A binder at this site has to cover hydrophobic side chains from helices and strands while also satisfying an arginine and stretches of exposed backbone. The target is the quinol monooxygenase YgiN from Microbacterium, and the binder is a nanobody. All structures and binding effects here come from computation, and none is measured.

Target: MIRTILTFDVPLDRIDSILDAYEREDILQRSMDEAGGVAADISVATDGSGRVLVTALWPDEAAYQRWVDNPFRAESNGRLGELMNGVVGVGQTFRVMSGAEG

Starting nanobody: QVQLQESGGGLVQAGGSLRLSCAASGSTVNFYSMGWYRQAPGKQRELVAVINGDVTNYADSVKGRFTISRDNAKNTVYLQMDSLRPEDTAVYYCNAELVGVTLDEYWGQGTQVTVSS

Folding the sequences together gives this model.
């Protein structure tokens, strides 16, 4: 499995709008449906910093590549891109080696 | 999908100017960020300038000499390079990023800039 993470720091007064954009554009669920992803979530840091974390789990590199090539990314980026003006994001990709369920 | 095409490179004498352009094609009309990197022979690729919305950031070595700008209607980013030095000789690469579930980078094939003394 492949895990992707995206972190970015946003002004606190913009967090709700960014979360709303993810929800209204169905970015998380549609990415899973379109590319055959396993799960995705968006989280806000509990320390009040304004850090946002977006994670996704993909069954393999091919599924991740199908998302990278998906035209929906470009459609949703127009609105989200405007909200992310001046926001620095960092993306990382990991291979999952082991896990557990609760 | 997304393709980036650089233009405007070439040979110029020290103290001269060049303007690089990078046009994006595909379905994307509003990249999260666009920027320029360069790689000289035997060196690692390094950031030159990046623009995210209206916020710009430059490498220390080019501040005051280079200016990044973008035209969202044309999906194009520019690098105005003034007061060029032989040390600016490199292949210059266009970069663009999209943000959503992931952060994804797109790269052009590069354009050569050669500054002669």

Numbering is sequential along each chain, without antibody conventions. Mutations are always in the nanobody, and each variant is built on and compared with the reference, the best design so far.

What does Val29Ser do in CDR1?

Prediction: Computed binding goes up. Valine has no lasting target contact, whereas serine hydrogen-bonds to the backbone of target Ala74 and Glu75. A small polar residue seems to suit this helix edge. This variant becomes the reference.

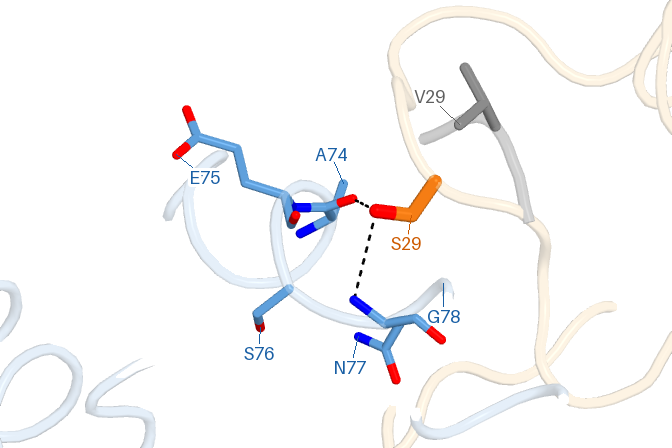
Val29Ser near target Ala74 and Glu75, with the old binder overlaid on the new pose; in close-ups, old side chains are gray, new ones orange and target residues blue. The close-ups each come from a single predicted structure, whose polar contacts are dashed; a bond that most other predictions lack is treated as absent in the text.

How does Gly53Asp fare in CDR2?

Prediction: It underperforms in silico. Glycine only grazes target Asn85, and with aspartate the nanobody cannot be placed reliably, so contacts offer no explanation.

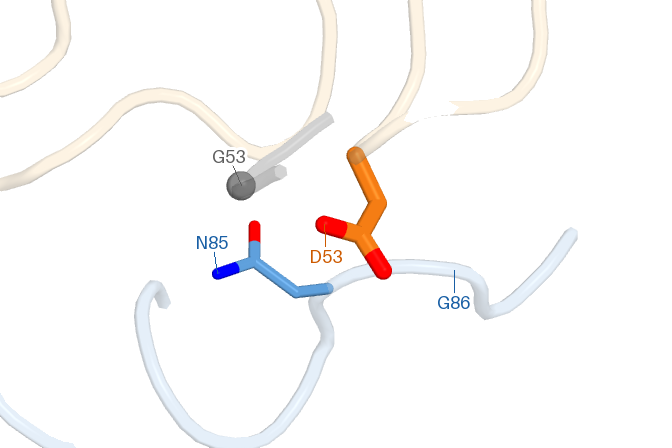
Gly53Asp near target Asn85 and Gly86.

What follows from Leu98Met, Gly100Tyr and Val101Ile in CDR3?

Prediction: Predicted affinity decreases sharply, and no dependable pose emerges. In the reference, Leu98 meets target Ala74 and Asn77, Gly100's backbone bonds to target Tyr22, and Val101 nestles among target Leu28, Ser31, Trp58 and Trp67. Crowding is plausible, but no single mutation can be blamed.

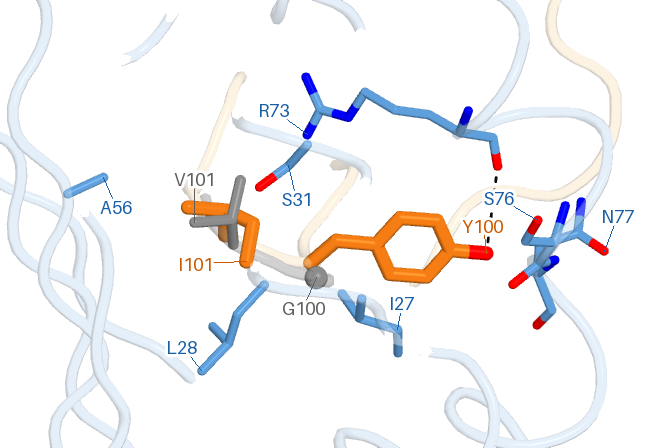
Val101Ile and Gly100Tyr with target Ile27, Leu28, Ser31 and Arg73.

And Leu103Arg, further along CDR3?

Prediction: The modelled interface improves. Arginine keeps leucine's contacts with target Val90 and Gly91 and adds a hydrogen bond to the target's Gly89 backbone, probably because its long stem ends in a donor. Nanobody Tyr32 loses its own bond there but gains contact with target Phe8, Leu80 and Gly81. The mutation joins the reference.

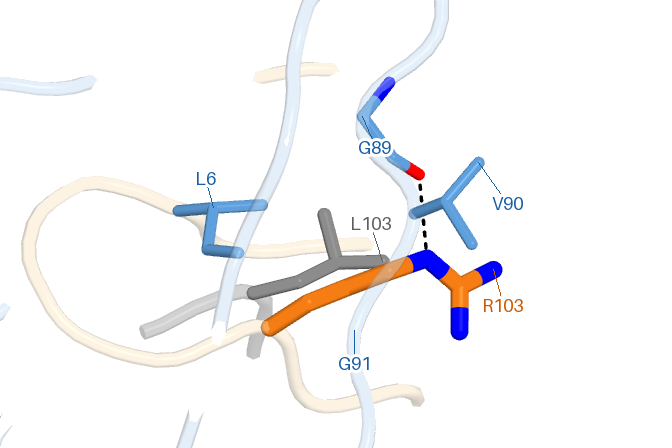
Leu103Arg beside target Gly89, Val90 and Gly91.

What is the effect of Thr28Ser in CDR1?

Prediction: Computed binding is essentially unchanged. Threonine has no stable partner, while serine forms a backbone-to-backbone hydrogen bond with target Pro71. The new bond brings no clear benefit, and the reference stands.

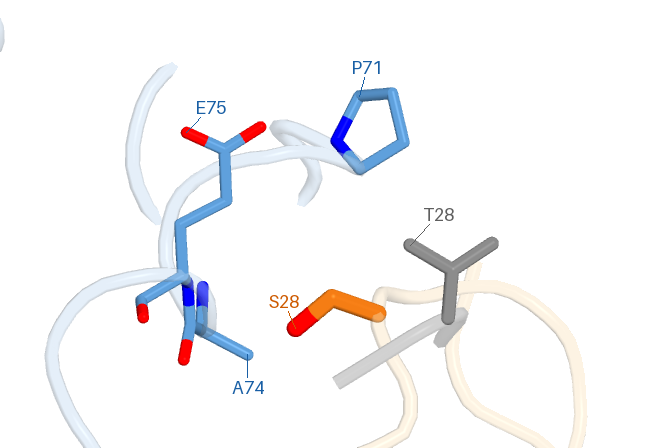
Thr28Ser near target Pro71, Ala74 and Glu75.

What happens with Leu98Phe?

Prediction: This mutation is expected to hurt. Both side chains rest against target Arg73, Ala74 and Asn77, but nanobody Ser29, Tyr32 and Asn52 lose contacts. The larger ring may nudge the other loops out of place.

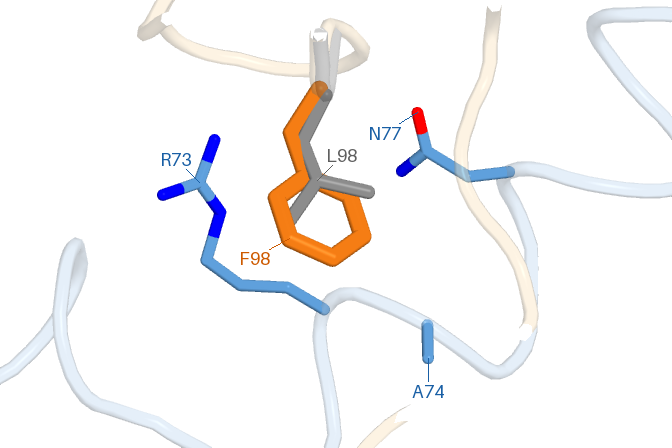
Leu98Phe against target Arg73, Ala74 and Asn77.

How do Asn30Phe, Gly53Pro and Tyr106Ala act together?

Prediction: The modelled interface deteriorates badly, leaving the pose uncertain. Nanobody Asn30 and Gly53 originally just brush the target, while Tyr106 hydrogen-bonds to the backbone of target Val68. Added bulk, a stiffer loop or the missing hydroxyl could each contribute.

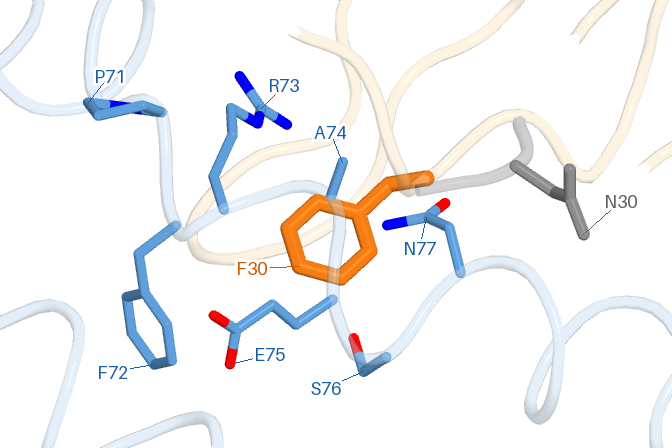
Asn30Phe near target Pro71 through Asn77, with the variant overlaid on the earlier pose.

What about Phe31Gly, Tyr32His and Asp104Tyr?

Prediction: Computed binding goes down steeply, with no trustworthy placement. Nanobody Phe31 is peripheral, but Tyr32 covers target Phe8, Leu80 and Met84, and Asp104 forms a salt bridge with target Arg73. Losing hydrophobic cover and charge pairing together may explain the result.

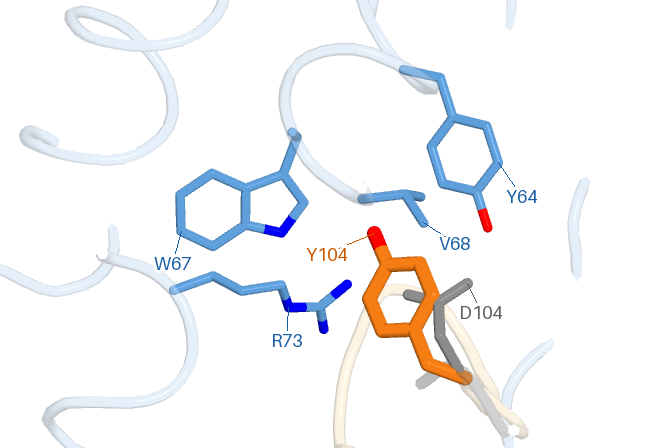
Asp104Tyr near target Tyr64, Val68 and Arg73, with the variant overlaid on the earlier pose.

Where do Ser27Asn, Asn52Ala and Thr102Phe lead?

Prediction: The variant greatly underperforms in silico, and its position is unresolved. Nanobody Ser27 makes little contact, but Asn52 bonds to the backbone of target Gly86 and Val87, and Thr102 to target Trp67 and Arg73. Alanine and phenylalanine lack side-chain hydrogen-bonding groups, though their separate effects are unknown.

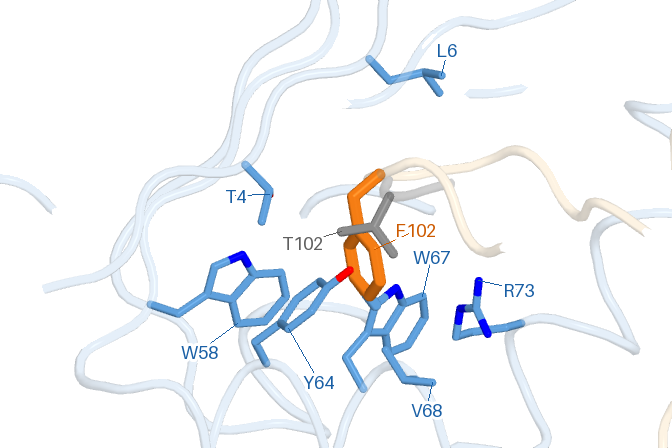
Thr102Phe among target Thr4, Trp58, Tyr64, Trp67 and Arg73.

What does Tyr106Arg do at the end of CDR3?

Prediction: Predicted affinity decreases markedly. Tyrosine bonds to the backbone of target Val68, whereas the arginine variant has no reliable pose. Repulsion from nearby target Arg73 is a possible cause.

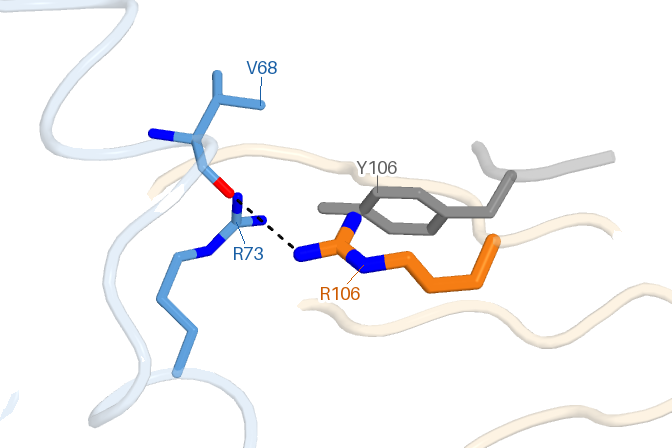
Tyr106Arg near target Val68 and Arg73.

How does the combination of Val55Phe, Gly100Ile and Arg103Lys compare?

Prediction: Computed binding goes down. Phenylalanine keeps valine's contact with target Gly86 but loses Asn85. Isoleucine reaches target Ile27 and Leu80, and its backbone bonds to target Trp67 instead of Tyr22. Lysine preserves arginine's contacts. The rearrangement may matter, but the mutations' effects cannot be separated.

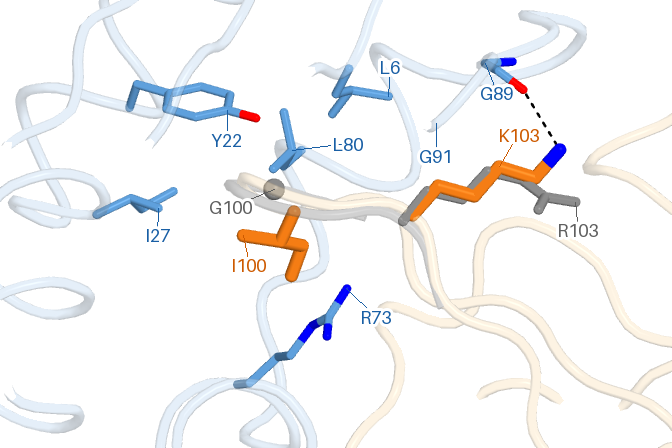
Arg103Lys and Gly100Ile with target Tyr22, Ile27, Leu80 and Gly89.

What comes of Asn30Thr, Tyr32Ser and Tyr106Leu?

Prediction: Together they are expected to hurt considerably, and no convincing pose is found. Nanobody Asn30 makes only glancing contact, but serine is probably too short to replace Tyr32 against target Leu80 and Met84, and leucine lacks Tyr106's hydroxyl for the target backbone. Individual costs remain unknown.

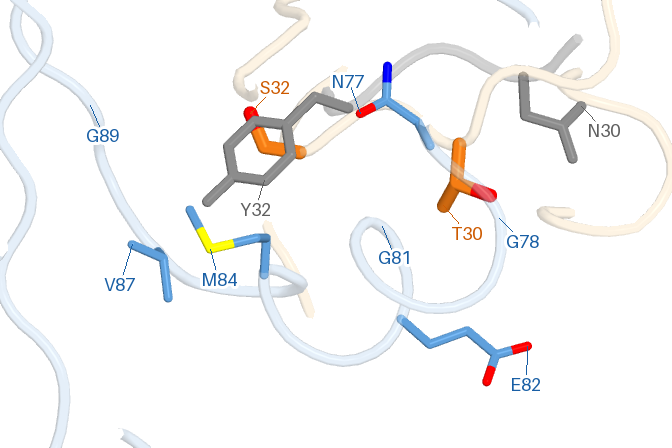
Tyr32Ser and Asn30Thr near target Asn77, Gly81, Met84 and Val87.

Does Val99Leu change anything in CDR3?

Prediction: The modelled interface deteriorates. Leucine still touches target Leu6 and trades target Phe8 for Met84 and Gly89, but the backbone bond to target Asn77 disappears. Moving the side chain's branch point outward may shift the loop.

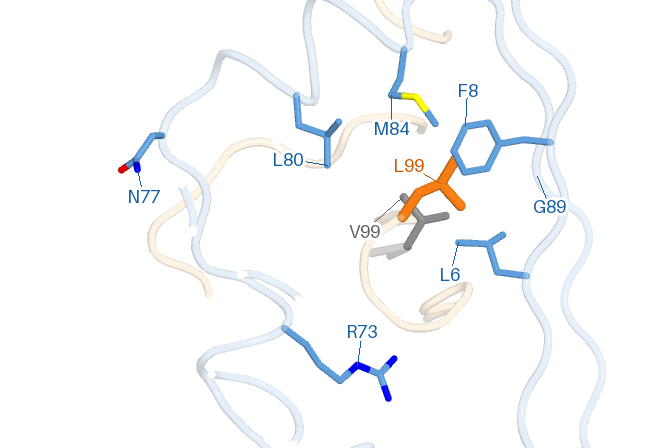
Val99Leu among target Leu6, Phe8, Asn77 and Met84.

What is the result of Ser29Asp?

Prediction: Computed binding goes down substantially. Serine lies against target Ala74, while aspartate finds no lasting partner. A negative charge may be unwelcome near target Glu75.

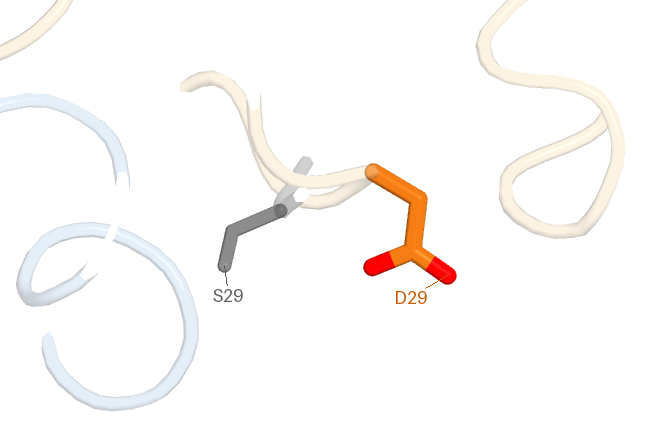
Ser29Asp, with the old binder overlaid on the new pose.

How does Leu98Pro behave?

Prediction: It underperforms in silico by a wide margin. Leucine sits against target Arg73, Ala74 and Asn77, but with proline the pose is undetermined. Proline removes a backbone NH and restricts rotation, which could distort the base of CDR3.

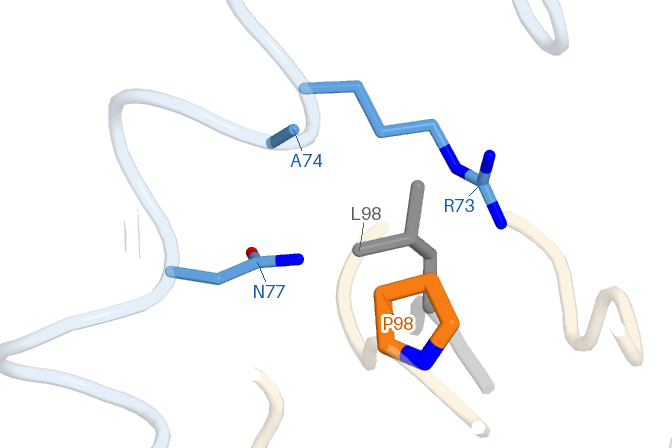
Leu98Pro near target Arg73, Ala74 and Asn77.

What do Thr28Ser, Gly53Asp and Val99Ile do together?

Prediction: Predicted affinity increases. Ser28 gains backbone bonding to target Pro71 and contact with Phe72, and Asp53 settles against target Gly81. Ile99, branched like valine, keeps the backbone bond to target Asn77 while exchanging target Leu6 and Phe8 for Leu80 and Met84.

In an earlier reference Gly53Asp alone is unfavorable, and Thr28Ser alone is neutral. Val99Ile is never isolated, so the credit belongs to the combination, which becomes the reference.

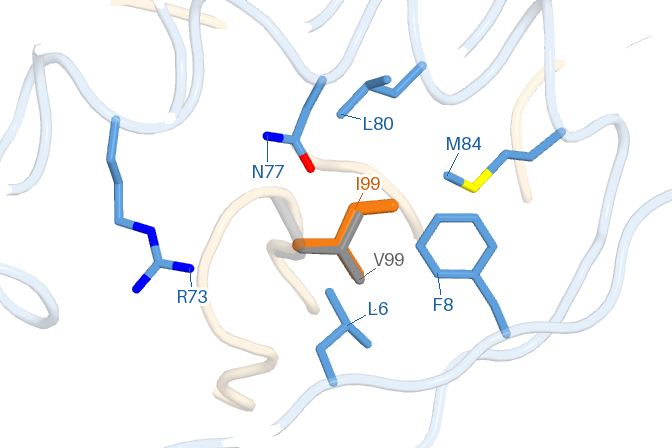
Val99Ile among target Leu6, Phe8, Asn77, Leu80 and Met84.

What does Asn30Tyr do in CDR1?

Prediction: The modelled interface deteriorates severely. Asparagine skims target Ala74 and Asn77. Tyrosine leans on target Asn77 and Gly78, but nanobody Ser28 loses its hold on target Pro71 and Phe72, suggesting that the ring displaces the loop.

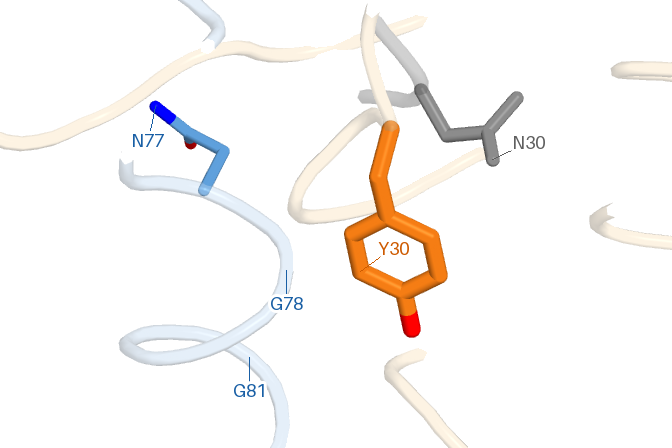
Asn30Tyr beside target Asn77, Gly78 and Gly81.

How does Tyr106Arg fare in this reference?

Prediction: Again it is expected to hurt greatly. Arginine keeps the bond to target Val68's backbone but loses tyrosine's packing there and brings positive charge close to target Arg73, consistent with repulsion. Nanobody Ser28 also loses its contacts.

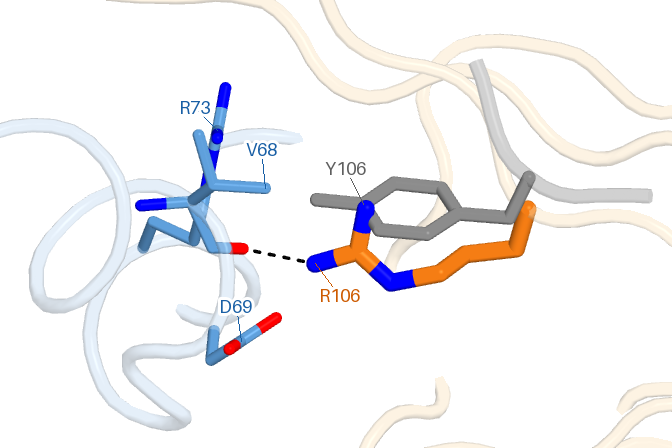
Tyr106Arg near target Val68, Asp69 and Arg73.

The best design overall carries Thr28Ser, Val29Ser, Gly53Asp, Val99Ile and Leu103Arg. It far outperforms the start in silico, and its predicted interface is moderately confident.

Final nanobody: QVQLQESGGGLVQAGGSLRLSCAASGSSSNFYSMGWYRQAPGKQRELVAVINDDVTNYADSVKGRFTISRDNAKNTVYLQMDSLRPEDTAVYYCNAELIGVTRDEYWGQGTQVTVSS

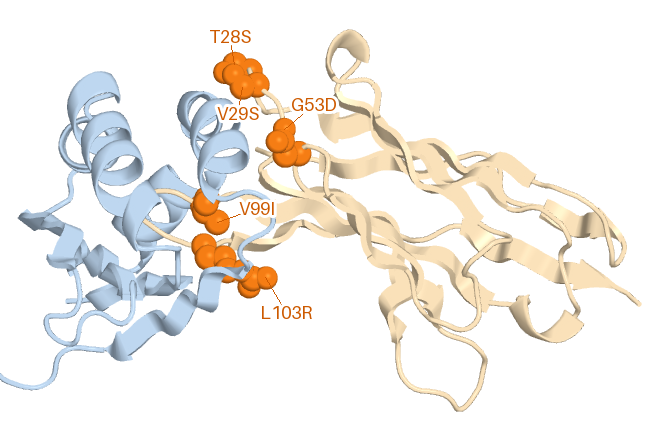
The final complex, with the target pale blue, the binder pale orange and side chains that differ from the start as orange spheres.

The predictions favor a compact, largely hydrophobic CDR3 core. It has leucine at 98 along the target's Arg73 helix, isoleucine or valine at 99, and Gly100 and Val101 reaching target Tyr22, Leu28, Trp58 and Trp67. Polar groups surround it: nanobody Thr102 bonds to target Trp67, Asp104 pairs with target Arg73, and Arg103 and Tyr106 offer donors to the target backbone.

In the other loops, they favor small, neutral serine at 29 and retain Tyr32 over target Met84 and Asn52 beside target Gly86. Nanobody Ser28 and Asp53 are supported only together with Ile99. Positions 32, 52, 100 to 102 and 104 change only in combinations, so their requirements are less certain.

The predictions disfavor a large ring at 30 or 98, proline at 98, leucine at 99, negative charge at 29 and positive charge at 106. They favor additions that leave neighboring contacts in place, since a new contact can accompany greater losses elsewhere.